An arginine reaches out from a row of strands in uS9, a protein of the bacterial small ribosomal subunit, with tyrosines, a leucine and lysines sharing the surface around it. This protein was the target for a helical minibinder of 78 residues. All structures and outcomes here were computed, and none was confirmed by experiment.

Target sequence: MEVIHKIGRRKTAVARVYLKDGSGKITVNKKDFVDYFPTATLQYKVNQPLVLTGNDGKFDILVNVYGGGVTGQAEAIRLAISRAMCTLDSEDTEESEDGRATGNRGILKPEGLLTRDPRMVERKKFGQKKARKKFQFSKR

Starting binder: PMSPEENLEMIYRAIAKGDLEWEDLYIYMDYYDAMDILREKLAEGRISEEEFRRLVREINERFDRQIAYLQRKIRERQ

The binder's second helix lay across the strands, with W22, L25, Y26 and M29 gathered around target L62, and D33 and D36 paired with the arginine, target R16. Each mutant was made from the best design up to that point, called the template, and compared with it.

## E23W

The E23W mutant was predicted to bind more weakly than the template. On helix 2, E23 had only grazed target K25 and L62. The mutant could not be placed reliably, so the cause was uncertain, but a bulky neutral ring may suit the neighborhood of a lysine less well than a carboxylate does.

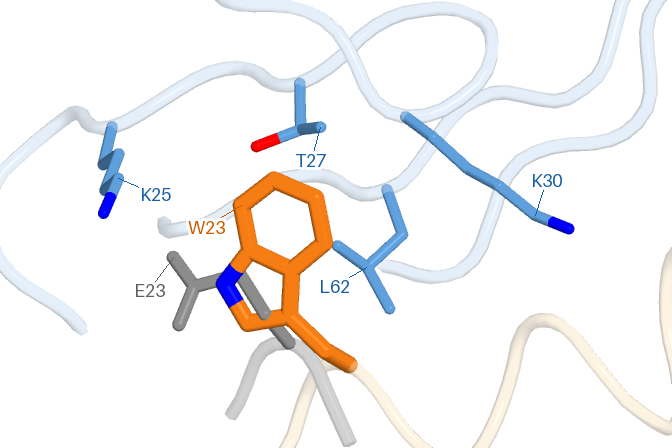
E23W with target K25, T27, K30 and L62, showing the old side chain in gray, the new one in orange and target residues in blue. Only one of the repeated predictions is pictured each time, with dashes for its possible hydrogen bonds; only those that persist from model to model count as bonds in the text.

## M29V and R39E

Together, M29V and R39E scored far below the template. From the middle of helix 2, M29 had rested against target R16, Y18, L62, V63 and N64, while R39, farther along, just brushed target F126 and F137. No dependable complex emerged. A short, branched valine probably could not fill the space of a flexible methionine, though the charge reversal may also have contributed.

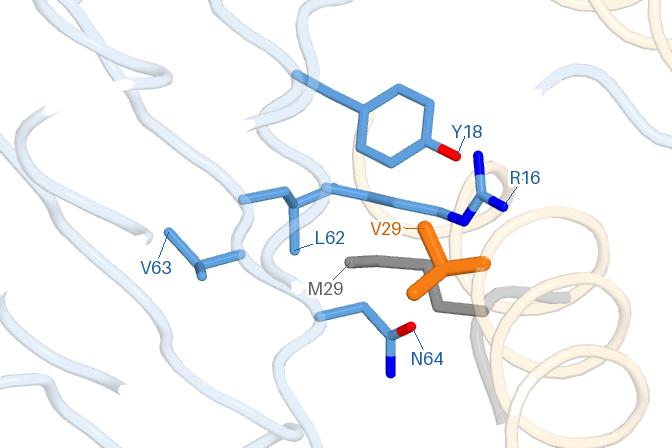
M29V with target R16, Y18, L62, V63 and N64.

## N60M

N60M, in helix 3, left predicted binding about the same. The asparagine had made a backbone hydrogen bond with target R140; the methionine lay against target R132 instead, with the binder repositioned. The even trade suggested that neither contact with the target's tail counted for much, and the template was kept.

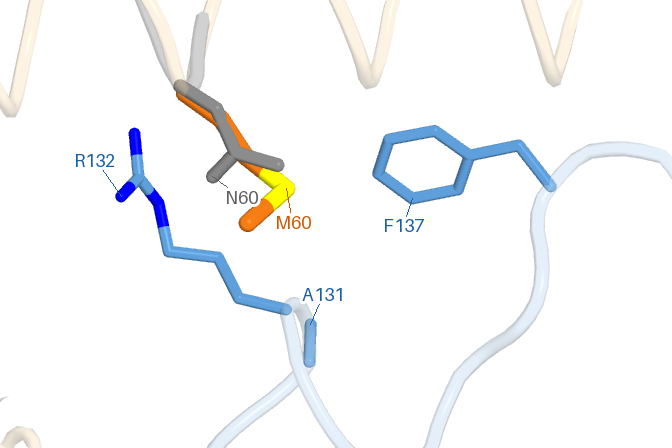
N60M with target A131, R132 and F137, the old binder superimposed on the new pose.

## D33H

With D33H, the binder scored below the template. D33, on helix 2, had formed a salt bridge with target R16, hydrogen bonded to target N64 and leaned on target Y66. The histidine's contacts could not be established, but its ring may have been too large for the space among them.

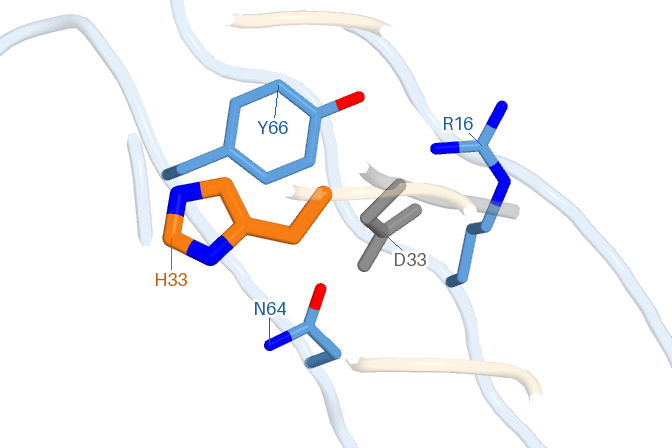
D33H with target R16, N64 and Y66.

## D64Q

The D64Q mutant scored level with the template and was not carried forward. The aspartate on helix 3 had a salt bridge to target R140, whereas the neutral glutamine found no lasting partner. That ion pair at the target's very end thus appeared dispensable.

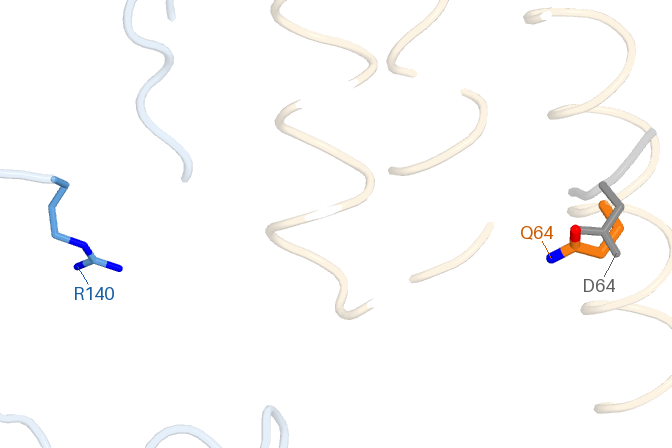
D64Q with target R140.

## E23R and E61S

Combining E23R with E61S gave a mutant predicted to bind far more weakly. E23 had lightly touched target K25 and L62, and E61, on helix 3, had no consistent contact. The mutant's placement was unresolved. Repulsion between the new arginine and target K25 was plausible, but the pair did not separate that from any effect of the serine.

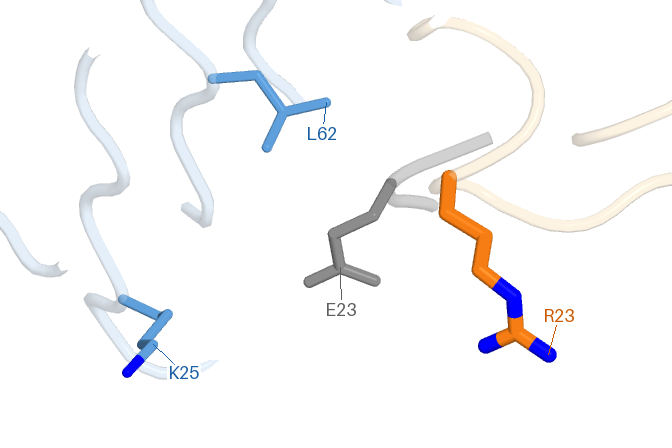
E23R with target K25 and L62.

## Y26W and R39F

Y26W and R39F, both on helix 2, put the binder far below the template. Y26 had hydrogen bonded to the backbone of target T27, K30 and V63 while also nestling against target L62 and N64; R39 was peripheral. Tryptophan is larger and lacks tyrosine's hydroxyl, so it may have fitted badly. Without a trustworthy structure, however, and with two mutations at once, this remained an inference.

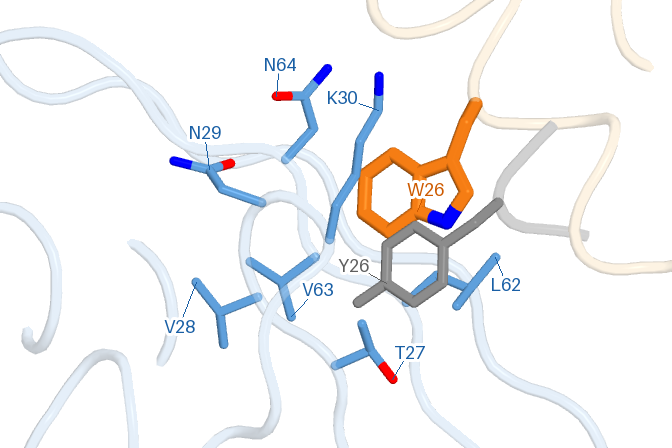
Y26W with target T27 to K30 and L62 to N64.

## Y26N

On its own, Y26N was predicted to bind far more weakly than the template. Where the tyrosine had combined close packing with bonds to the target backbone, the asparagine mutant had no well-defined position. Asparagine can hydrogen bond but is much shorter and has no ring. The site seemed to need tyrosine's particular reach and shape, a reading consistent with the tryptophan mutant too.

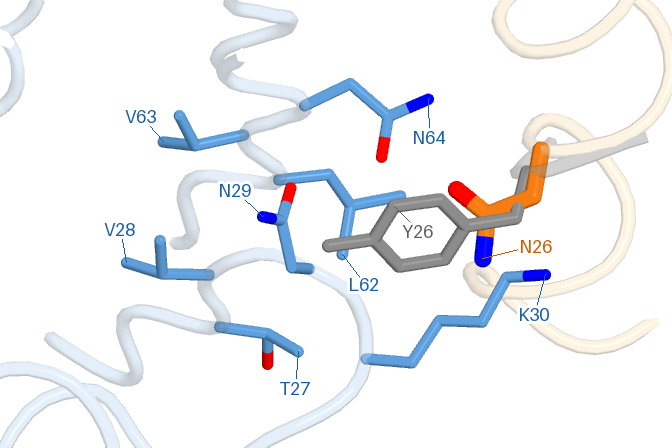
Y26N overlaid on the earlier design's pose, with target T27 to K30 and L62 to N64.

## D33T

D33T scored far above the template and replaced it. The threonine kept the hydrogen bond to target N64 and the contact with target Y66, but gave up the salt bridge to target R16. Elsewhere, Y26 gained contact with target N29, M29 made a backbone hydrogen bond with target N64, and E40 hydrogen bonded to target Y66, while Y12 lost touch with target Y18. A compact, neutral side chain may have let helix 2 settle onto the strands in a way that neither charged aspartate nor bulkier histidine allowed.

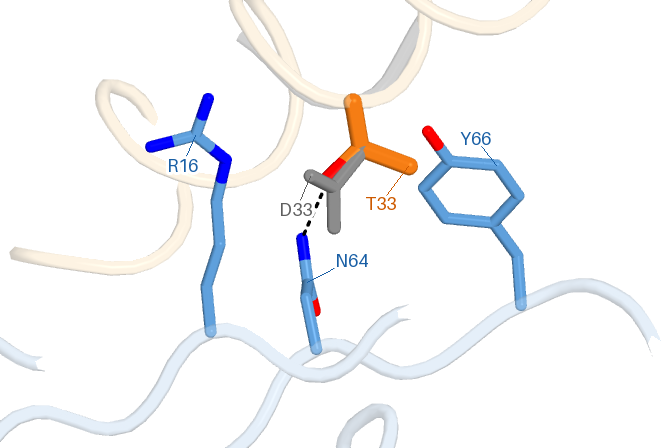
D33T with target R16, N64 and Y66.

## E23Q and R39V

The mutant carrying E23Q and R39V scored below the new template. In that template, E23 had a salt bridge with target K25, whereas glutamine merely skimmed target T27 and L62. Position 39 exchanged a faint contact with target Q136 for one with target F126, and the binder shifted, bringing M35 against target A131. Losing the charge pair was a likely cost, although neither mutation was tested alone.

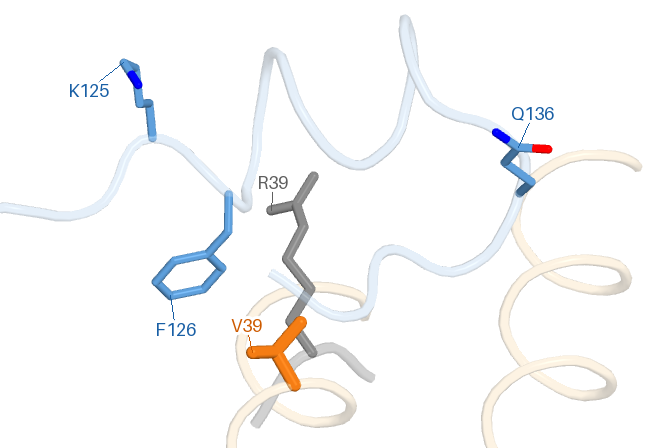
R39V with target K125, F126 and Q136.

## W22V and R39P

With W22V and R39P, the binder was predicted to bind far more weakly. Near the start of helix 2, W22 had covered target V3, Y18, L19, K20, D60 and L62, while R39 scarcely reached target Q136. No reliable arrangement was found for the mutant. Valine offers much less surface than tryptophan and proline tends to break helices, so either could have been responsible.

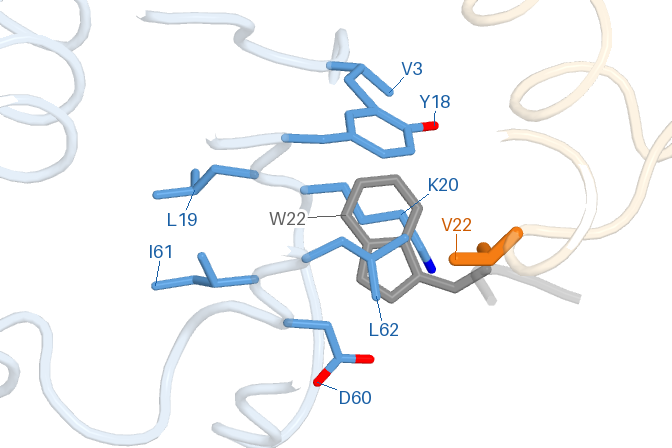
W22V with target V3, Y18, L19, K20, D60, I61 and L62.

## E23K

The single mutation E23K scored far below the template. It put a positive charge in place of the glutamate that paired with target K25, and the binder's position became uncertain. Charge offered a reading of every mutant at this position: those with neutral tryptophan or glutamine fell, and those with positive arginine or lysine fell further, although the glutamine and arginine came with second mutations.

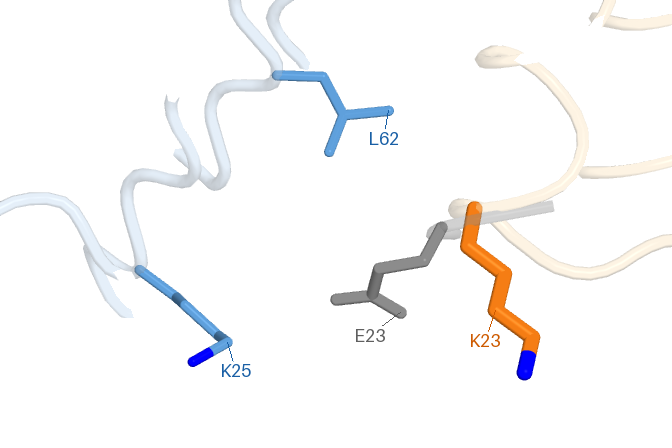
E23K with target K25 and L62.

## D19L and A34D

The pair D19L and A34D was predicted to bind more tightly, and both joined D33T in the template. Neither binder position 19, in the loop before helix 2, nor position 34, within that helix, held a stable contact with the target before or after. The contacts therefore did not explain the gain, and neither mutation could be credited alone.

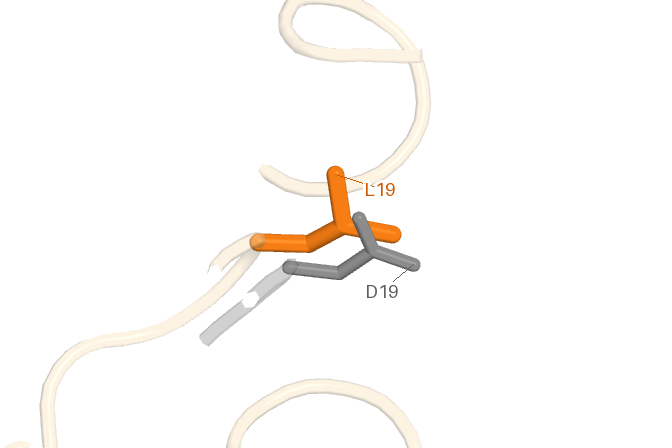
D19L, with no target residue near enough to be drawn.

## E5L

E5L made no appreciable difference to predicted binding, so the template stood. The binder sat somewhat differently, but this helix 1 position had no persistent contact with the target as either glutamate or leucine. The added hydrophobic surface apparently had nothing to rest on.

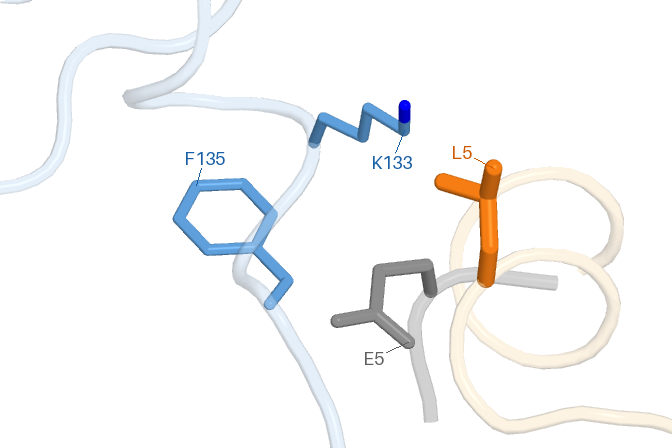
E5L with target K133 and F135.

## N7Y

The N7Y mutant scored on a par with the template and was not kept. Again the binder moved, yet neither asparagine nor the larger tyrosine engaged the target steadily, suggesting that this part of helix 1 lay outside the interface.

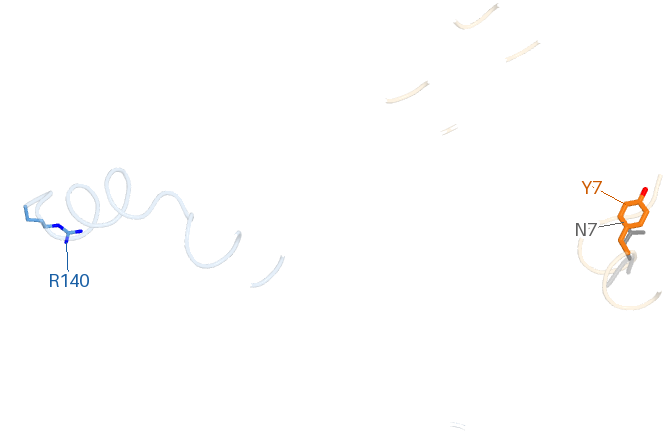
N7Y with target R140.

## Y32E

Y32E was predicted to bind far more tightly and entered the template. The tyrosine on helix 2 had made only glancing contact with target R16 and Q136. The glutamate lay along target R16, formed a salt bridge with it and hydrogen bonded to target Y18. The gain probably came from replacing a loosely engaged ring with a carboxylate that complemented both the arginine's charge and the neighboring hydroxyl.

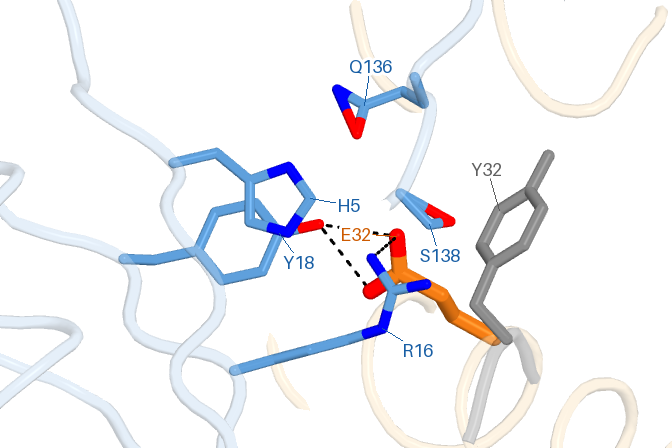
Y32E with target H5, R16, Y18, Q136 and S138.

## The best design

The best design carried D19L, Y32E, D33T and A34D. It scored far above the starting binder, and its interface was predicted with confidence.

Final sequence: PMSPEENLEMIYRAIAKGLLEWEDLYIYMDYETDMDILREKLAEGRISEEEFRRLVREINERFDRQIAYLQRKIRERQ

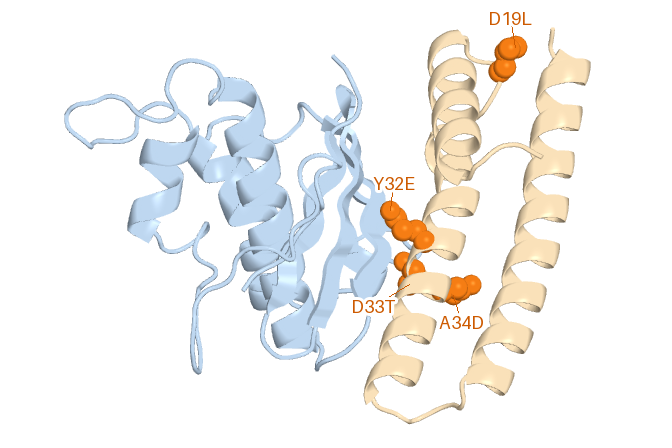
The whole final complex, with the target in pale blue, the binder in pale orange and side chains that differ from the start as orange spheres.

## What the predictions favored

The predictions favored one helix laid across the target's strands, with large side chains around target L62. Binder position 26 called for tyrosine, which both packed closely and bonded to the target backbone. Tryptophan at 22 and methionine at 29 supplied broad contact, though their replacements were tested only in double mutants. Binder L25 and I37, never varied, added nonpolar packing.

Around this core, the favored design set acidic side chains against the target's basic ones: E23 with target K25, D30 with target K30, and E32 and D36 with target R16. Placement mattered, since binder position 33 did better with a small, neutral threonine against target N64 and Y66 than with a salt-bridging aspartate.

The predictions argued against a positive or neutral residue at binder position 23, histidine at 33 and replacing the tyrosine at 26, and less certainly against shrinking 22 or 29 or putting proline in helix 2. Single mutations early in helix 1, or at helix 3 contacts with the target's tail, offered little either way.